Mutating a nanobody against a Haliscomenobacter response regulator

The target is a response regulator transcription factor from Haliscomenobacter, possibly a single domain of it: MKILICESEEVLLAAIEFRLRKQGFAVAFCKKKASVEEHVLKEDPDLVLIDLDMGKQSGLEIVRLVQQLQGPKAKTLLLADPDEEEKIVEGFAIGINDFLSKPFKPAELILRVRRILGK

The starting nanobody, numbered sequentially along its chain: QVKLQESGGGLVQPGESLTLSCAVSVRLSSFVAMGWYRQAPGKQREMVASILDDGKEIYLDSVKGRFTVSRDNTKNTVKLQMNSLKPEDTAIYYCNARERIDGTTYQYWGQGTQVTVSS

Backbone model:
Amino acid sequence: MKILICESEEVLLAAIEFRLRKQGFAVAFCKKKASVEEHVLKEDPDLVLIDLDMGKQSGLEIVRLVQQLQGPKAKTLLLADPDEEEKIVEGFAIGINDFLSKPFKPAELILRVRRILGK
Amino acid sequence: QVKLQESGGGLVQPGESLTLSCAVSVRLSSFVAMGWYRQAPGKQREMVASILDDGKEIYLDSVKGRFTVSRDNTKNTVKLQMNSLKPEDTAIYYCNARERIDGTTYQYWGQGTQVTVSS
Repeated sequence: MKILICESEEVLLAAIEFRLRKQGFAVAFCKKKASVEEHVLKEDPDLVLIDLDMGKQSGLEIVRLVQQLQGPKAKTLLLADPDEEEKIVEGFAIGINDFLSKPFKPAELILRVRRILGK
Repeated sequence: QVKLQESGGGLVQPGESLTLSCAVSVRLSSFVAMGWYRQAPGKQREMVASILDDGKEIYLDSVKGRFTVSRDNTKNTVKLQMNSLKPEDTAIYYCNARERIDGTTYQYWGQGTQVTVSS
């Protein structure tokens, strides 16, 4: 099972990576230099973790690109701040599998990932 | 029913060129992405080159500048021009196409063609 992480904050990214690798998942990242479509085509992921706040690129646009290239093979989990409720609702309308509100505990992340992937 | 058939593989010397061809049984306009993946013995399959429906070309870093992906909509073919071949390019090369139908993306794979670059 391969997880692609689209997160721009280095500390959060490192924490997510560490915990997911410890659970036996293969992990890859959306690097700033390469496009989302390049990462999806290269990694062929089963799950994409998407922070709604990716700086210049909207997390919802990333969801749409993932669904265009990889759906329904790839599941999507949004990471969102508490004040982004309207964007979370839009995410469900376009077909995300779940969301996780920041700040979150590592155990919460692991439980949602395992449930989405059926592990 | 979409079928992909690769041809053009073979044994070559370092520095030589090959052209791979993928015959597609339907019109190419139905695909959101098409391209080439490769798998060497004991390694994971990796994306080599892809062309999106808007014409964007994406390459593996190690082949950039040496390989060129293209498509011919009139002949329903996708090609990979491989120049300056190296022993590390030795692999089975697979044609891949991704088709989005009613919100679902389907992937199709060819049977593969062997490329061997002698060392």

All structures and effects described here come from computer predictions, and none has been measured.

Round 1. Problem: Relative to the starting design, our incumbent, would T105S be expected to raise or lower binding? Solution: Lower it greatly, most likely. Thr105, in CDR3, hydrogen-bonds to the backbone of target Gln67 and Gln68, packs against Gln68 and Leu69, and pairs its own backbone with that of Gly71. The variant has no reliable bound position. Serine keeps the hydroxyl, so the missing methyl probably matters for packing or for aiming that hydroxyl.

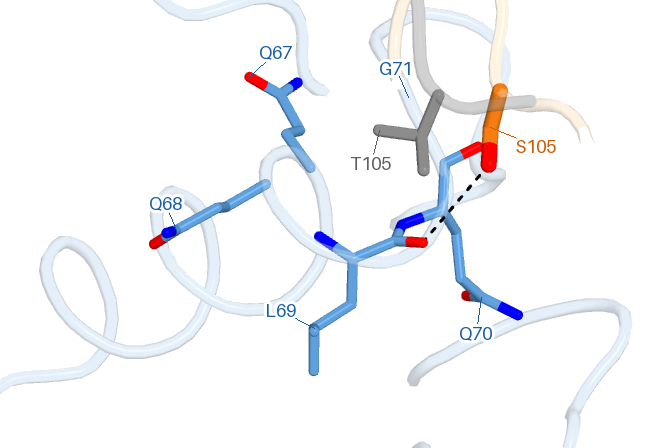
T105S near target Gln67 through Gly71, with the old side chain gray, the new one orange and target residues blue. These views use one predicted model apiece and draw its polar contacts as dashes; the text follows the consensus of the predictions, so the two can differ.

Round 2. Problem: What do V32T and I58Y together do to affinity for the target? Solution: They are predicted to reduce it sharply. Val32, in CDR1, rests against target Gln68, while Ile58, in CDR2, rests against Glu37 and Glu38. Both mutations put a hydroxyl on a nonpolar side chain, but the variant cannot be placed with confidence, and this round cannot apportion the blame.

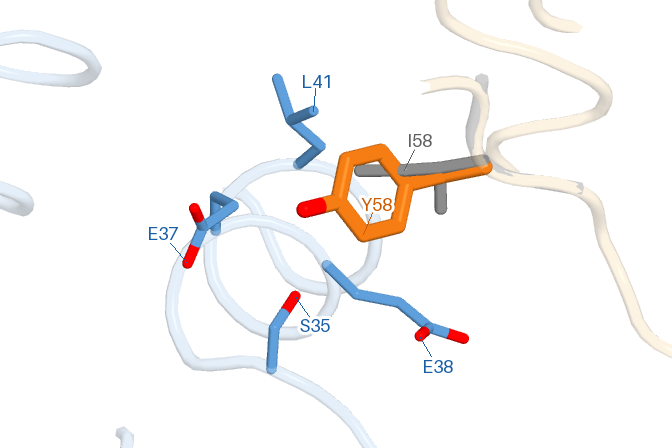
I58Y, overlaid on the incumbent's pose, with target Ser35, Glu37, Glu38 and Leu41.

Round 3. Problem: Would V32T alone disrupt binding? Solution: Yes, severe disruption is predicted. Threonine is close to valine in shape, yet the packing on target Gln68 gives way to an uncertain pose. The site seems to prefer a nonpolar group, perhaps because a hydroxyl would shed water without finding a partner. This mutation could account for round 2 by itself.

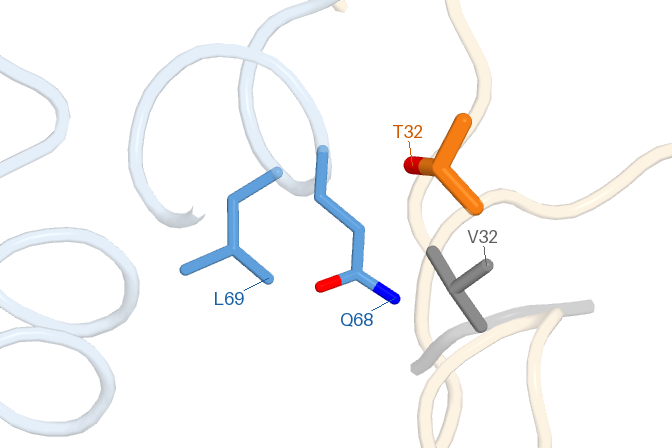
V32T beside target Gln68 and Leu69.

Round 4. Problem: Predict the direction in which T104H shifts affinity. Solution: Downward; affinity likely drops, though less steeply than in the earlier rounds. Thr104, in CDR3, packs against Pro72 in a target loop. No dependable pose emerges with histidine, whose larger polar ring may fit the proline less comfortably than compact threonine does.

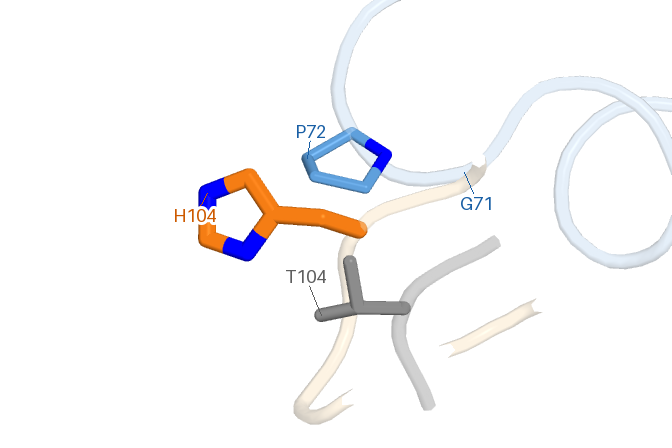
T104H beside target Gly71 and Pro72.

Round 5. Problem: Relative to the incumbent, would I58Y with T105S be expected to raise or lower binding? Solution: Lower it by a wide margin, most likely. The pair alters both the CDR2 contact with target Glu37 and Glu38 and the CDR3 hold around Gln68, and the resulting arrangement is uncertain. Since T105S is damaging alone, we learn only that Tyr58 does not rescue it.

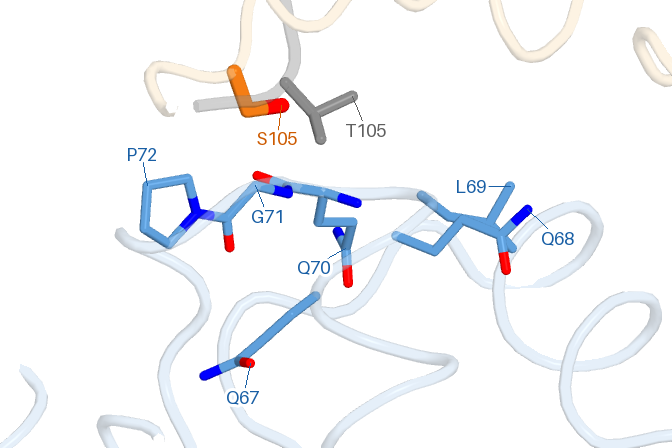
T105S with the target stretch from Gln67 to Pro72.

Round 6. Problem: What does L52V do to affinity? Solution: It reduces predicted affinity heavily. Leu52, in CDR2, lies against Glu37 on a target helix, and the valine variant finds no convincing placement. Valine is also hydrophobic, but it is shorter and branches nearer the backbone, so it may not reach the same surface.

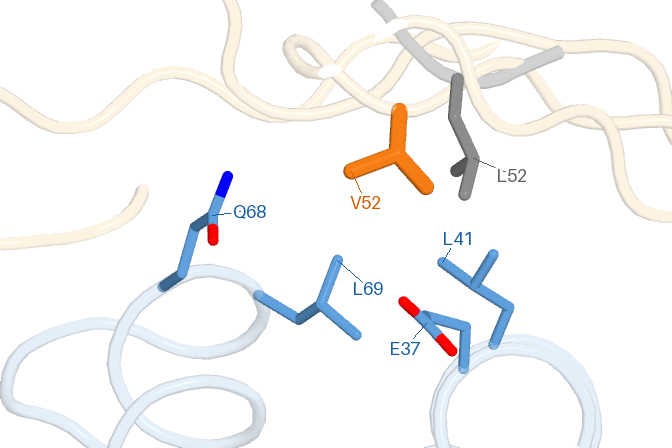
L52V among target Glu37, Leu41, Gln68 and Leu69.

Round 7. Problem: Would A33F disrupt binding? Solution: Yes, modelled binding is badly disrupted. Ala33, in CDR1, only grazes target Leu41 and Leu69. An aromatic ring might seem a natural partner for leucines, but the variant has no trustworthy pose. The gap is probably too small for phenylalanine: a light contact need not mean spare room.

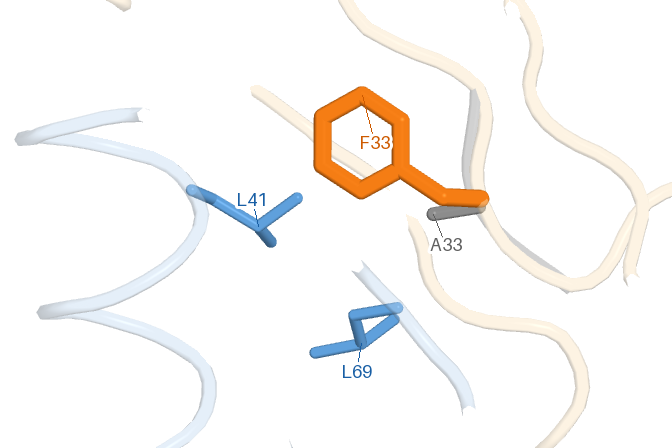
A33F, overlaid on the incumbent's pose, with target Leu41 and Leu69.

Round 8. Problem: Predict the direction in which V32T and T105S together shift affinity. Solution: Downward; affinity likely drops a long way. Binder Val32 and Thr105 both pack against target Gln68, and each mutation removes a methyl group from a side chain at that patch. Each is harmful alone, and the uncertain pose of the pair gives no sign that they compensate for each other.

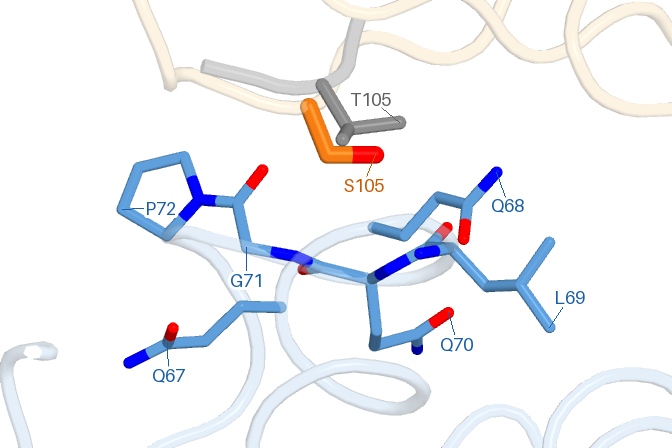
T105S, overlaid on the incumbent's pose, with target Gln67 through Pro72.

Round 9. Problem: Relative to the incumbent, would T105D be expected to raise or lower binding? Solution: Lower it drastically, most likely. Thr105 bonds to the target backbone at Gln67 and Gln68, where its hydroxyl can serve as a donor to carbonyl oxygen. Charged aspartate cannot donate, and the variant does not settle into a credible complex. Taken with serine, this suggests the site needs both threonine's hydroxyl and its branched shape.

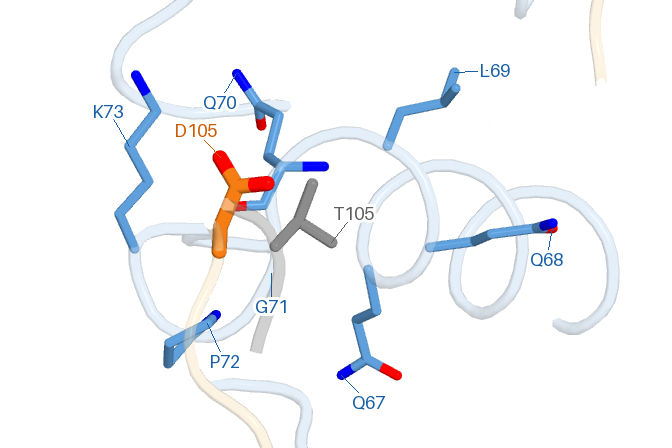
T105D with the target stretch from Gln67 to Lys73.

Round 10. Problem: What do E57I and I58Y together do to affinity? Solution: They raise predicted affinity, and the variant becomes the incumbent. Tyr58 keeps isoleucine's packing on target Glu37 and Glu38, reaches Leu41, and hydrogen-bonds to Glu37. Its ring and hydroxyl suit a surface that mixes hydrocarbon with carboxylates. Neighboring position 57 makes no lasting contact before or after, though removing its negative charge may help near an acidic patch. Elsewhere, binder Asp61 no longer sits close to the like-charged Glu38, and Thr105 stops packing on Leu69. Neither mutation is tested alone, so they share the credit. In rounds 2 and 5, Tyr58 comes with partners that are harmful by themselves.

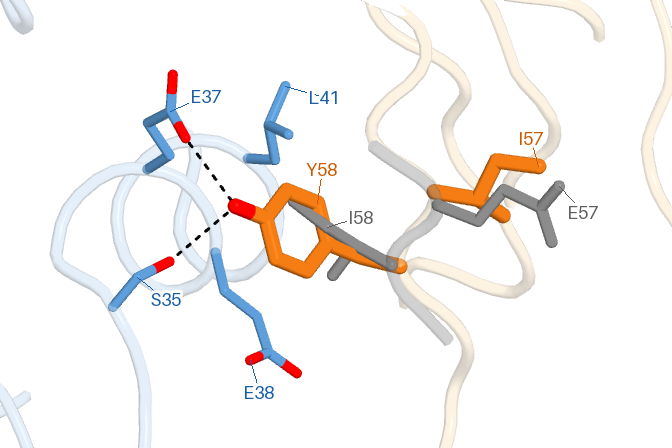
I58Y and E57I, shown with target Ser35, Glu37, Glu38 and Leu41.

Round 11. Problem: Would Q107L disrupt the new incumbent's binding? Solution: Yes, it is expected to weaken binding greatly. Gln107, in CDR3, hydrogen-bonds to Asp44 in a target loop. Leucine is of similar size but cannot form that bond, and the pose becomes unreliable. A likely reason is that the carboxylate is left facing hydrocarbon in place of a donor.

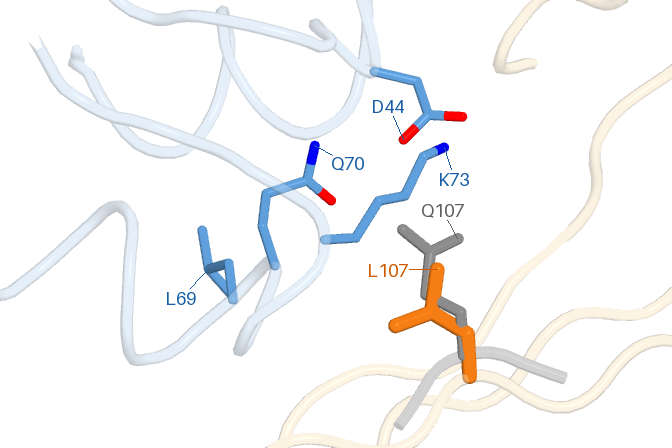
Q107L among target Asp44, Leu69, Gln70 and Lys73.

Round 12. Problem: Predict the direction in which L52F shifts affinity. Solution: Downward; affinity likely falls steeply. Swapping the leucine that packs on target Glu37 for a rigid ring leaves no well-defined complex. Since smaller valine also fares badly, CDR2 position 52 appears to depend on leucine's particular size and shape as well as its hydrophobicity.

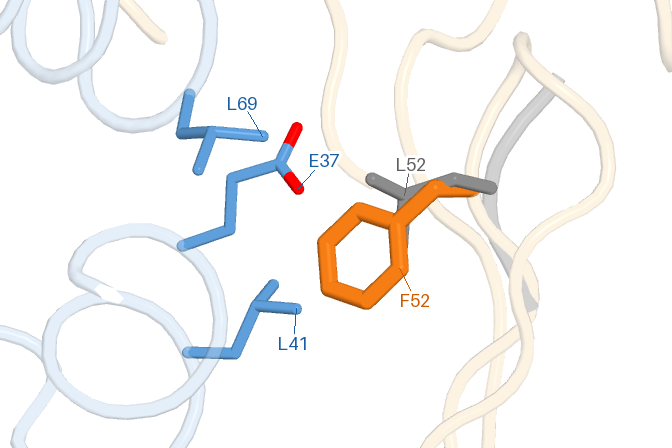
L52F, overlaid on the incumbent's pose, with target Glu37, Leu41 and Leu69.

Round 13. Problem: Relative to the incumbent, would E99L be expected to raise or lower binding? Solution: Raise it, most likely, so E99L joins E57I and I58Y in the incumbent. Neither glutamate nor leucine at this CDR3 position touches the target consistently. Elsewhere, binder Leu52 gains packing on target Leu41, while binder Arg100 loses its hydrogen bond to the Gln67 backbone and its packing on Gln68. These contacts do not clearly explain the gain, which may come from a change in loop shape or the loss of negative charge.

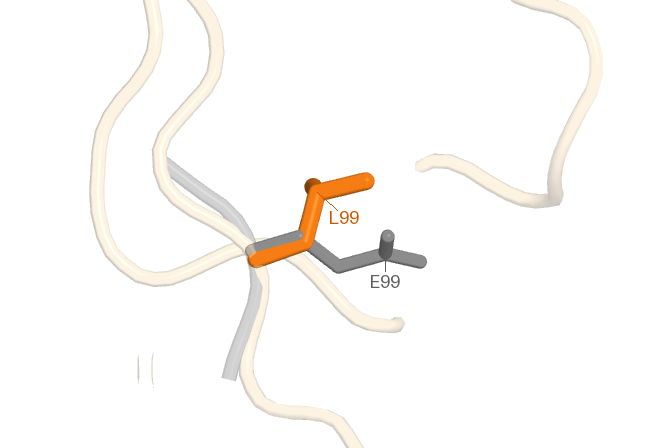
E99L, with no target residue near enough to be drawn.

Round 14. Problem: What do V32A and Y58T together do to affinity? Solution: They are predicted to reduce it severely. In the incumbent, Val32 now packs on target Leu69, while Tyr58 lies across Glu37, Glu38 and Leu41 and hydrogen-bonds to Glu37. Both replacements are smaller, and the variant's placement is doubtful. Alanine probably leaves a gap, and threonine's hydroxyl is unlikely to reach as far as tyrosine's, but their separate costs are unknown.

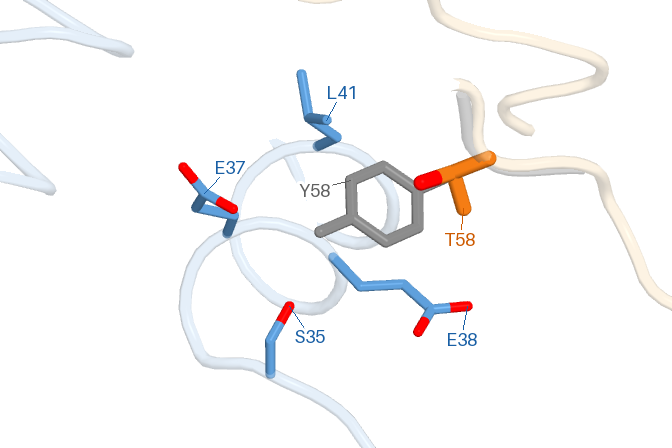
Y58T, overlaid on the incumbent's pose, with target Ser35, Glu37, Glu38 and Leu41.

Round 15. Problem: Would S50V disrupt binding? Solution: No, it enhances predicted binding and is kept in the incumbent. Ser50, in CDR2, merely brushes target Leu41, whereas Val50 packs against it. Replacing a small polar side chain with a slightly larger nonpolar one plausibly fills a gap and shields more of the leucine from water.

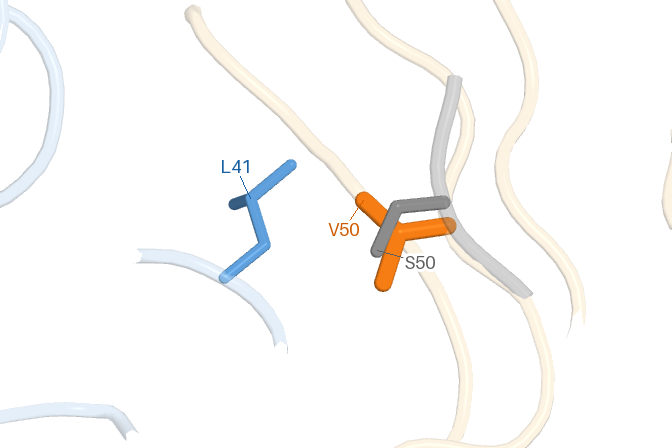
S50V beside target Leu41.

Round 16. Problem: Predict the direction in which R98V shifts affinity. Solution: Downward; affinity likely plunges. Arg98, in CDR3, packs against target Leu41, forms a salt bridge with Asp44, and hydrogen-bonds to Gln70 and the Leu69 backbone. With valine, no secure pose is found. Arginine's long stem and charged tip appear to serve nonpolar and polar partners at once, which a short, uncharged side chain cannot do.

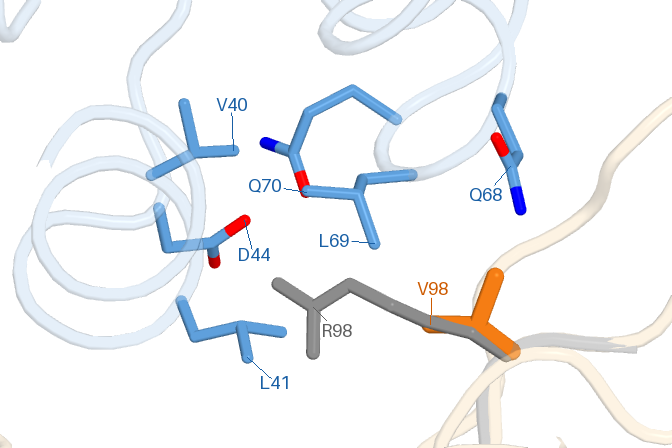
R98V among target Val40, Leu41, Asp44, Gln68, Leu69 and Gln70.

The best design overall is the incumbent from round 15, carrying S50V, E57I, I58Y and E99L. Its modelled interface is confident, and it is predicted to bind far better than the starting nanobody.

Final sequence: QVKLQESGGGLVQPGESLTLSCAVSVRLSSFVAMGWYRQAPGKQREMVAVILDDGKIYYLDSVKGRFTVSRDNTKNTVKLQMNSLKPEDTAIYYCNARLRIDGTTYQYWGQGTQVTVSS

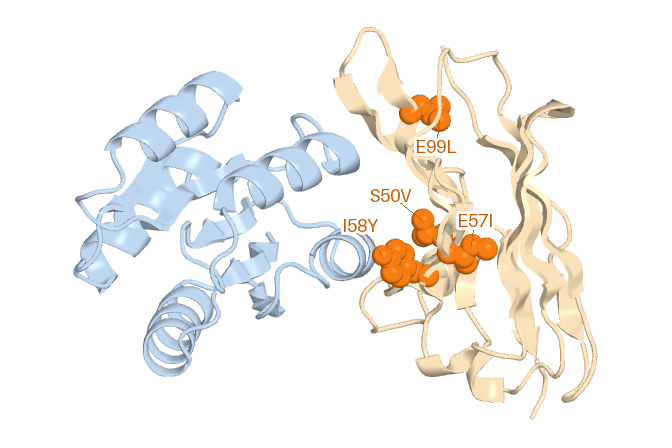
The final complex, with the target pale blue, the binder pale orange and the mutated side chains as orange spheres.

For this target, the predictions favor close-fitting nonpolar cover over Leu41, supplied by binder Met47, Val50, Leu52, the Tyr58 ring and the Arg98 stem, with framework Tyr37 hydrogen-bonding to the Leu41 backbone. The nearby acidic residues suit donors and positive charges: binder Tyr58 and Lys56 meet target Glu37, while Arg98 and Gln107 meet Asp44 and also bond to Gln70. Along the target's helix end and following loop, compact branched side chains are favored, with binder Val32 on Leu69, Thr105 against Gln70 and the Gln68 backbone, and Thr104 on Pro72.

The predictions also favor designs with hydrophobic residues in place of binder Glu57 and Glu99, although neither position has a steady target contact and the former is changed only alongside Tyr58. They argue against bulky rings at binder positions 33, 52 and 104, shortening Leu52, a hydroxyl at 32, serine or aspartate at 105, and nonpolar replacements for Arg98 or Gln107.